# Tuning a minibinder against a DUF59 domain-containing protein

The target, a DUF59 domain-containing protein: MAENVTLTTKGSGDSESEDQEIIGIVWSTLSQVYDPELGIDLVSLGLIYDVSKDGDTVNIKMTLTTPGCPASENLPDMAQLSVSFALKDRAKVNLDVVWDPPWDVSMMNPDTAMGLGF

The starting minibinder, 91 residues long: SDDDDDDFTERLFRELFDAMEEYMKGDDENREAVKERIKEIFERIFDHFGDDDDDGDDNRELIDKFAEFLAGNPQFFHVVYNFFRSILDRS

Computed backbone of the complex, before any changes:
């Protein structure tokens, strides 16, 4: 159902092309970060639930495919570091790991899910 | 020239790979020295690729966090390597 169908673009167009550029950089950056077990990027896996900008802060909400999996517990740290590197001092990065709704294979990009046999 | 940048970039990432292998040896005293070496390699990467790093303190904190993350999470070496390659090879 919700393979992150909500691409939240904050900051209406008149407010800033800067906000839109920053949000675009965040999504592009997250699509370059891969889950080390699956070899699939965070965006294609549907792990990114929301990206928004409020003032100088970008807020990212993401989840994990399996709660408590040791191999993926540090994936949020990698994502936050990667976005912080891509944005540098253009924005502060706040990333929250959320568990609601629970991740489900229907949240993957459909072509990615087929490649895994789902 | 692109050849010089490619050679420099490959050398830096080879040094990073070697440092990660040395870290995996697990010697406690050696691990701290290798962590510092990883940090220095990241500093050279950031300096070479011409970022707007007039705010050196912010970049240094970020470099420290990447080095600490990588030292504690060697399974992410390939992920970090590919991420920096994709970001730094932009043209």

The site on the target comprises a helical stretch from Ala71 to Leu87, exposing Met78, Leu81 and Phe85, and a neighboring helix and loop from Thr29 to Pro36. The binder covers it with helices 2, 3 and 4. All structures and outcomes here are computed predictions, not assay results. Each candidate is made from, and compared with, the current lead, initially the starting design.

(1) The first candidate has methionine in place of Phe76 and lysine in place of Phe83, both in binder helix 4. Phe76 touches target Pro36, Asn74, Leu75 and Met78, while Phe83 touches target Thr29, Ser82 and Phe85. The predicted effect on binding is strongly unfavorable. No reliable complex emerges, plausibly because aromatic surface is lost and a charge enters a largely nonpolar patch.

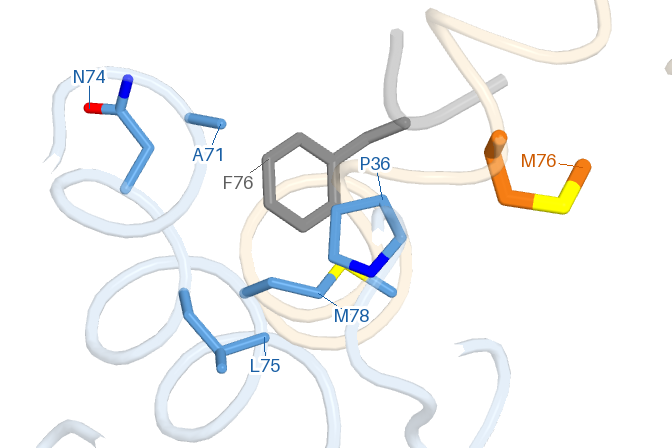
Methionine (orange) in place of binder Phe76 (gray), overlaid on the earlier pose, with target Pro36, Ala71, Asn74, Leu75 and Met78 (blue). Each close-up shows one of several predicted models, with close polar atoms joined by dashes; a bond that most other predictions lack is treated as absent in the text.

(2) Histidine goes in place of Gly50, a helix 2 residue with no lasting target contact, and leucine in place of Phe83, beside target Phe85. Carrying these changes, the binder is predicted to bind far worse than the current lead. It cannot be placed with confidence. Leucine may substitute poorly for a flat ring, though this pair alone cannot assign blame.

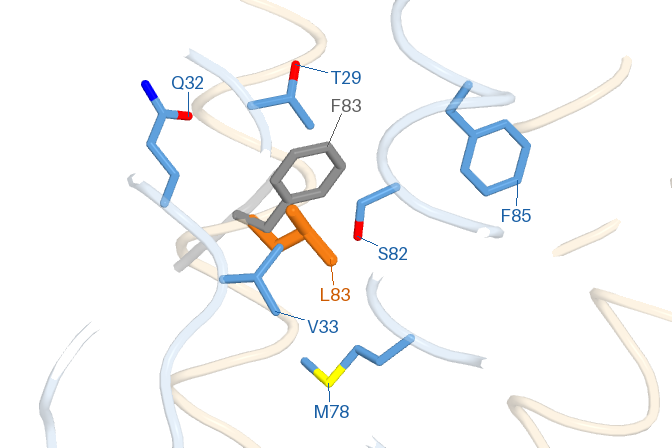
Leucine in place of binder Phe83, with target Thr29, Gln32, Val33, Met78, Ser82 and Phe85.

(3) Histidine in place of Gly50 now comes with aspartate in place of Asn59, in helix 3. Neither original residue steadily touches the target. This candidate is predicted to enhance affinity and becomes the current lead. His50 hydrogen-bonds to the backbone of target Phe85 and rests against that residue and Lys88, which binder Asp59 grazes. The new bond and complementary charge may both help, and Leu83 now looks the likelier culprit in candidate 2.

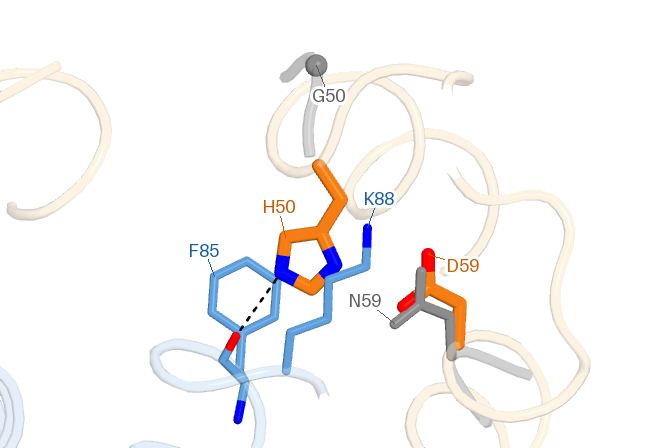
Histidine and aspartate in place of binder Gly50 and Asn59, the old binder overlaid on the new pose, with target Phe85 and Lys88.

(4) This candidate puts methionine in place of Phe46, which meets target Phe85 from helix 2, and glutamate in place of Arg90, which hydrogen-bonds to target Ser28 from helix 4. Relative to the current lead, it is expected to bind much worse. No dependable structure shows whether the lost ring or the reversed charge matters more.

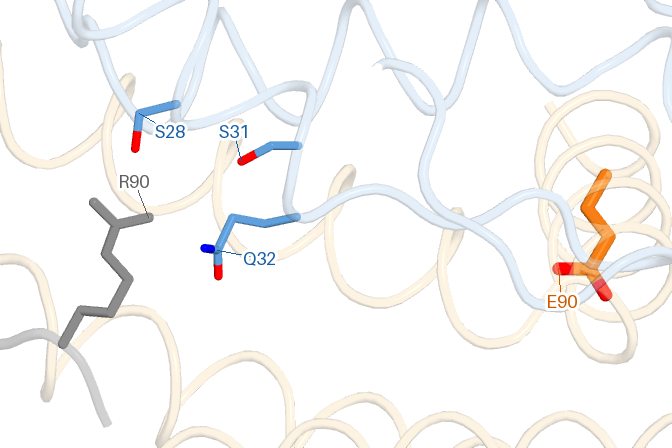
Glutamate in place of binder Arg90, overlaid on the earlier pose, with target Ser28, Ser31 and Gln32.

(5) Leucine in place of Phe83 is paired with methionine in place of Arg90, the partner of target Ser28. In the current lead, Phe83 reaches target Thr29, Gln32, Val33, Met78, Ser82 and Phe85. All told, the candidate is modelled as binding far more weakly. Its placement is uncertain, but the parallel with candidate 2 casts suspicion on the leucine.

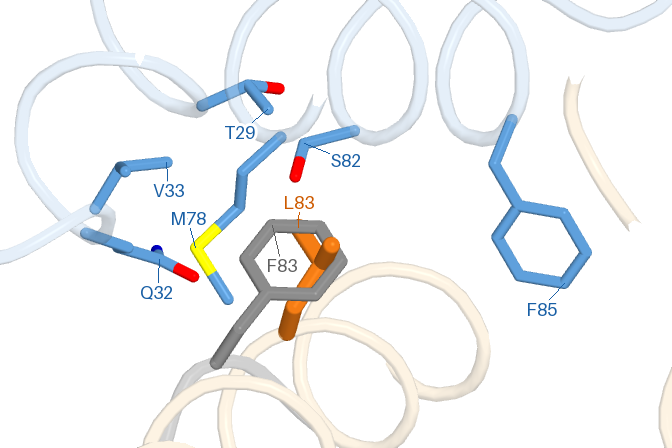
Leucine in place of binder Phe83, among target Thr29, Gln32, Val33, Met78, Ser82 and Phe85.

(6) Serine stands in place of Lys65, which lies against target Leu81 from helix 3, and glutamate in place of Arg90, beside target Ser28. The computed effect is highly unfavorable for binding. No convincing complex forms. Serine lacks lysine's long aliphatic stem and glutamate cannot donate arginine's hydrogen bond, so either could be responsible.

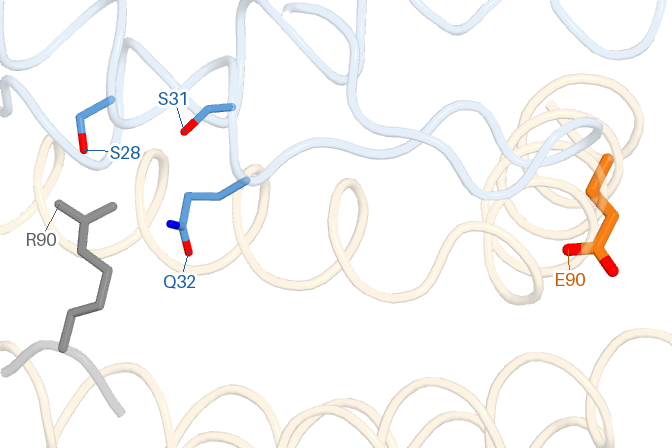
Glutamate in place of binder Arg90, set on the earlier pose near target Ser28, Ser31 and Gln32.

(7) Next come histidine in place of Phe69 and leucine in place of Asn73. Phe69, in helix 3, covers target Asn74, Asp77, Met78 and Leu81, and the binder's loop residue Asn73 hydrogen-bonds to target Asn74. With both changes, the binder is predicted to bind far worse than the current lead. The geometry is unresolved, but a more polar ring and a lost hydrogen bond are both plausible costs.

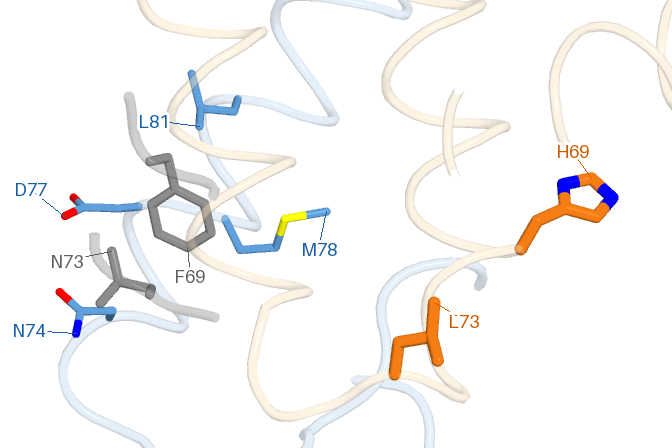
Histidine and leucine in place of binder Phe69 and Asn73, overlaid on the earlier pose, with target Asn74, Asp77, Met78 and Leu81.

(8) Asparagine goes in place of Phe46, next to target Phe85, and aspartate in place of Asn73, next to target Asn74. This candidate is predicted to lower affinity sharply. It finds no reliable position, perhaps because nonpolar cover is lost or because the new charge is unwelcome near target Asp77.

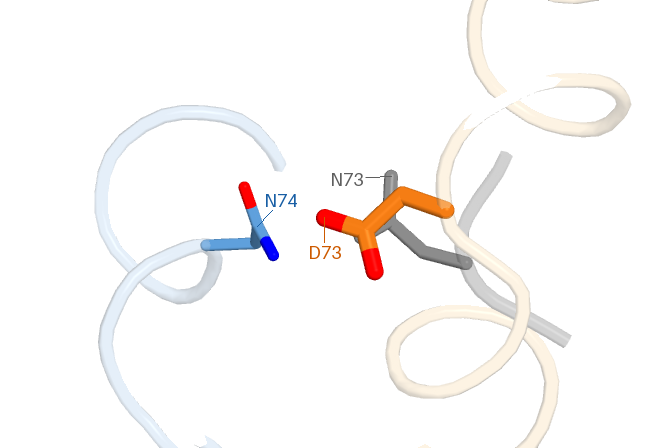
Aspartate in place of binder Asn73, overlaid on the earlier pose, with target Asn74.

(9) Leucine in place of Asn73, the partner of target Asn74, accompanies histidine in place of Phe83, which spans target residues including Thr29 and Phe85. Relative to the current lead, much worse binding is expected. No trustworthy complex results. Histidine may be too polar for this patch, but Leu73, shared with candidate 7, could equally explain the loss.

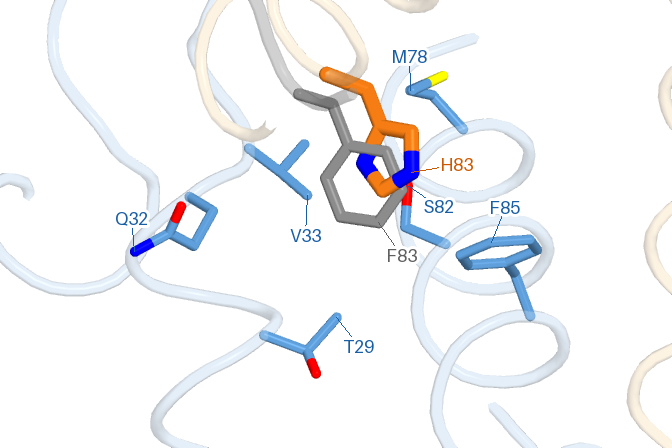
Histidine in place of binder Phe83, overlaid on the earlier pose, with target Thr29, Gln32, Val33, Met78, Ser82 and Phe85.

(10) Helix 4 receives tyrosine in place of Phe76 and leucine in place of Ile87. Phe76 sits among target Pro36, Asn74, Leu75 and Met78, whereas Ile87 only brushes target Gln32 and Phe85. Overall, the candidate is predicted to bind far more strongly, and it becomes the current lead. Tyr76 keeps the ring's contacts and adds hydrogen bonds to the backbone of target Ala71 and Leu75, while Leu87 settles against target Phe85. A well-placed hydroxyl and closer packing may both contribute.

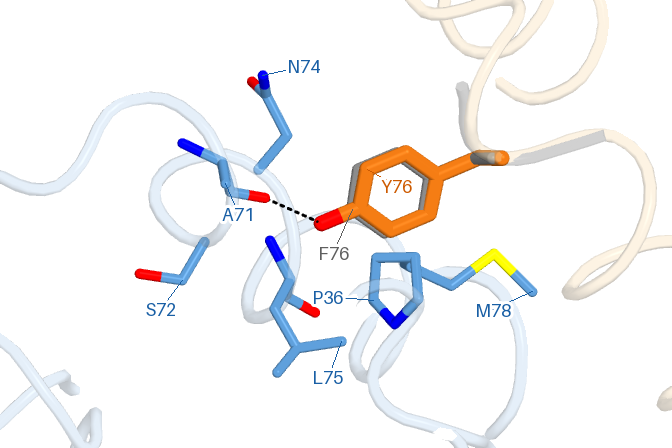
Tyrosine in place of binder Phe76, with target Pro36, Ala71, Ser72, Asn74, Leu75 and Met78.

(11) This candidate has leucine in place of Tyr76, which bonds to the target backbone, and tyrosine in place of Phe84, which touches target Phe85 from helix 4. The predicted effect on binding is very unfavorable. The complex is poorly defined. Leucine offers neither ring nor hydroxyl, and the hydroxyl of binder Tyr84 may be stranded in nonpolar surroundings.

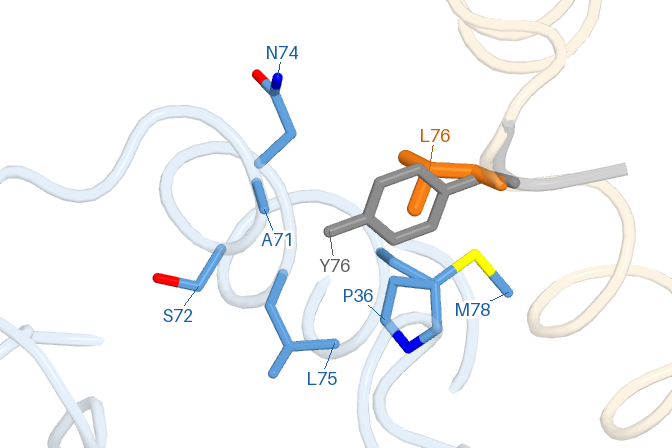
Leucine in place of binder Tyr76, overlaid on the earlier pose, with target Pro36, Ala71, Ser72, Asn74, Leu75 and Met78.

(12) Arginine goes in place of Phe66, which contacts target Leu81 and Phe85 from helix 3, and leucine in place of Phe83, now touching target Thr29, Ser82 and Phe85. Carrying these, the binder is computed to bind far worse than the current lead. No firm arrangement appears. Burying a charge could add to the suspected cost of Leu83.

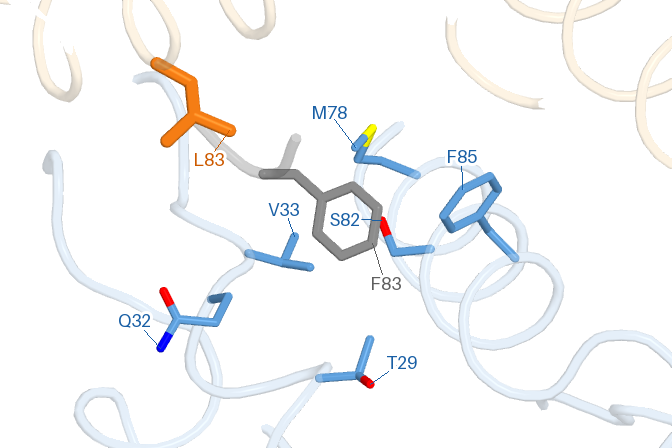
Leucine in place of binder Phe83, overlaid on the earlier pose, with target Thr29, Gln32, Val33, Met78, Ser82 and Phe85.

(13) Phenylalanine stands in place of Leu62, a helix 3 neighbor of target Ser84 and Phe85, and asparagine in place of Tyr76, bonded to target Ala71 and Leu75. The pair is predicted to lower affinity greatly. Phe62 keeps leucine's contacts and adds target Leu81, but Asn76 merely skims target Asn74, and binder His50 loses its backbone bond. Vacating the tyrosine's niche is the likelier cause.

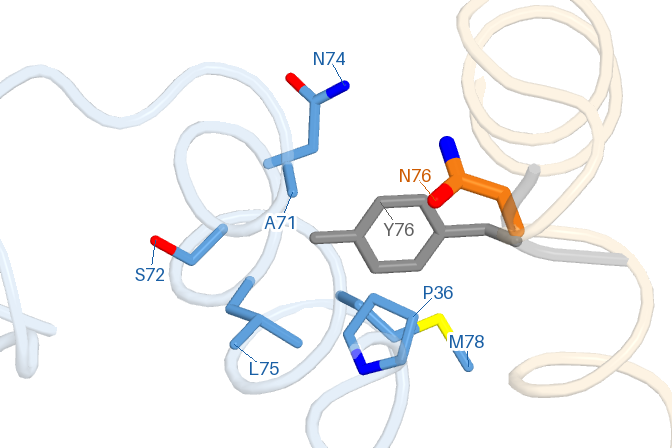
Asparagine in place of binder Tyr76, with target Pro36, Ala71, Ser72, Asn74, Leu75 and Met78.

(14) Glycine goes in place of Asp52, a loop residue without a stable target contact, and valine in place of Phe83, beside target Thr29, Ser82 and Phe85. Relative to the current lead, the candidate is expected to bind worse. Val83 touches target Gln32, Val33 and Ser82 but misses Thr29 and Phe85, and binder Tyr76 loses its bond to target Ala71. New hydrogen bonds from binder Asn82 to target Gln32 may explain why the loss is milder than with other Phe83 replacements.

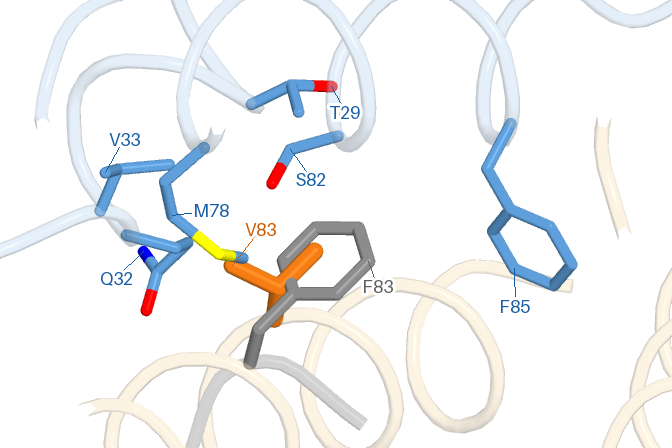
Valine in place of binder Phe83, with target Thr29, Gln32, Val33, Met78, Ser82 and Phe85.

(15) Isoleucine appears in place of both Phe46, which touches target Phe85, and Val79, which meets target Tyr34, Pro36 and Met78 from helix 4. All told, modelled binding is far weaker. With no credible complex to inspect, a missing ring at binder position 46 and crowding at 79 both remain possible causes.

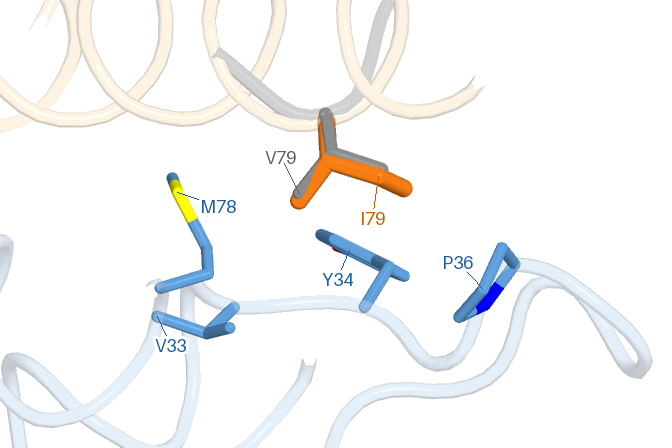
Isoleucine in place of binder Val79, with target Val33, Tyr34, Pro36 and Met78.

(16) Threonine in place of Phe83 and arginine in place of Phe84 alter adjacent residues that both contact target Phe85. The computed effect on binding is severely unfavorable. The binder has no well-defined position, probably because polar and charged groups suit this aromatic cluster poorly.

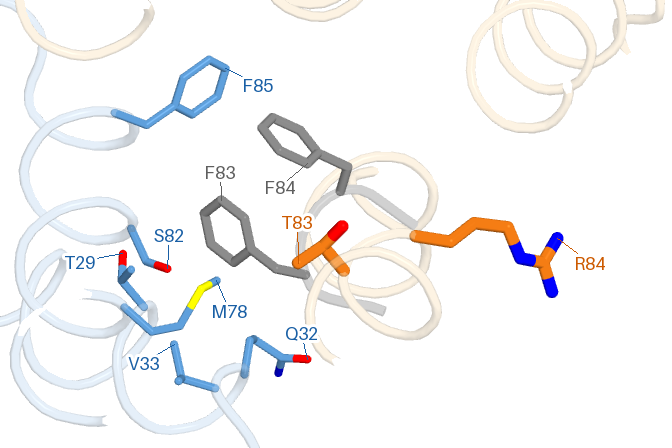
Threonine and arginine in place of binder Phe83 and Phe84, overlaid on the earlier pose, with target Thr29, Gln32, Val33, Met78, Ser82 and Phe85.

(17) Valine goes in place of Phe49, which touches target Phe85 from helix 2, and serine in place of Val79, against target Tyr34, Pro36 and Met78. Carrying both, the binder is predicted to bind better and becomes the current lead. Ser79 hydrogen-bonds to the backbone of target Gln32 and Tyr34. Val49 makes no steady contact, but binder Ile45 now reaches target Phe85, and binder Phe46 and Asp59 rest on target Lys88. These gains apparently outweigh the losses, including Tyr76's bond to target Ala71, though neither change is tested alone.

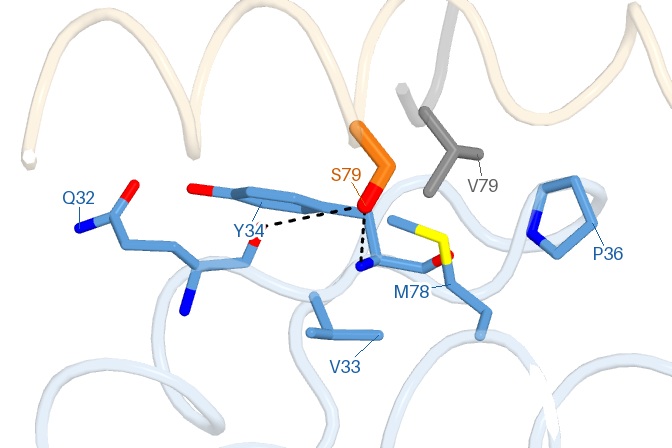
Serine in place of binder Val79, with target Gln32, Val33, Tyr34, Pro36 and Met78.

(18) Helix 4 takes methionine in place of Phe84, beside target Phe85, and phenylalanine in place of Ser86, beside target Gln32. Relative to the current lead, predicted binding is about the same, so neither change is kept. Met84 preserves the contact with target Phe85, suggesting that a flexible nonpolar chain can serve here. Phe86 touches target Ser28 as well as Gln32, without evident net benefit.

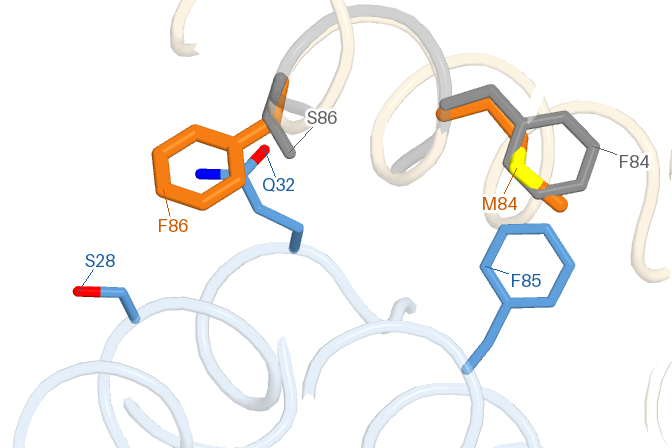
Phenylalanine and methionine in place of binder Ser86 and Phe84, with target Ser28, Gln32 and Phe85.

The best design is candidate 17, predicted to bind far better than the start through a confidently modelled interface. It carries Val49, His50, Asp59, Tyr76, Ser79 and Leu87.

Its sequence: SDDDDDDFTERLFRELFDAMEEYMKGDDENREAVKERIKEIFERIFDHVHDDDDDGDDDRELIDKFAEFLAGNPQYFHSVYNFFRSLLDRS

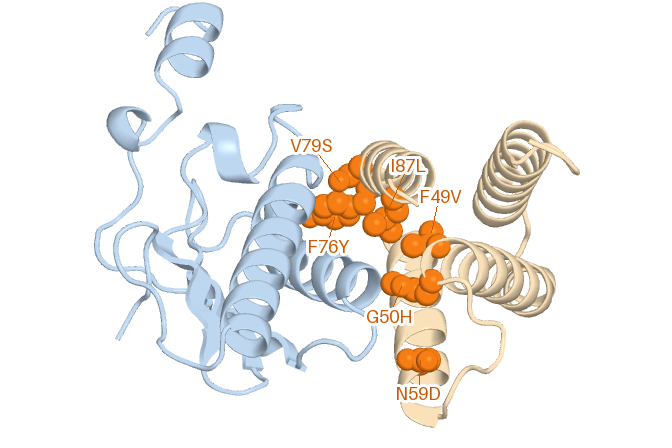
The final complex, with the target pale blue, the binder pale orange and side chains that differ from the start as orange spheres.

Against this target, the predictions favor a nonpolar center edged with hydrogen bonds to the target backbone. Binder Phe46, Phe66, Phe83, Phe84 and Leu87 surround target Phe85, while binder Phe66 and Phe69 cover target Met78 and Leu81. Phenylalanine appears preferred at binder position 83, whereas methionine seems tolerable at 84 and the ring at 49 dispensable.

At the edges, the favored binder has tyrosine at 76 to combine packing with a backbone bond, a small hydroxyl side chain at 79 facing target Gln32 and Tyr34, and histidine at 50 reaching the backbone of target Phe85. Its Asp52 and Asp59 form salt bridges with target Lys88, and its Asn73 bonds to target Asn74.

The predictions discourage charges in the center, nonaromatic residues at binder positions 46, 76 and 83, and, less clearly, replacing binder Lys65, Phe69, Asn73 or Arg90. Because every candidate pairs its changes, each of these preferences remains an inference.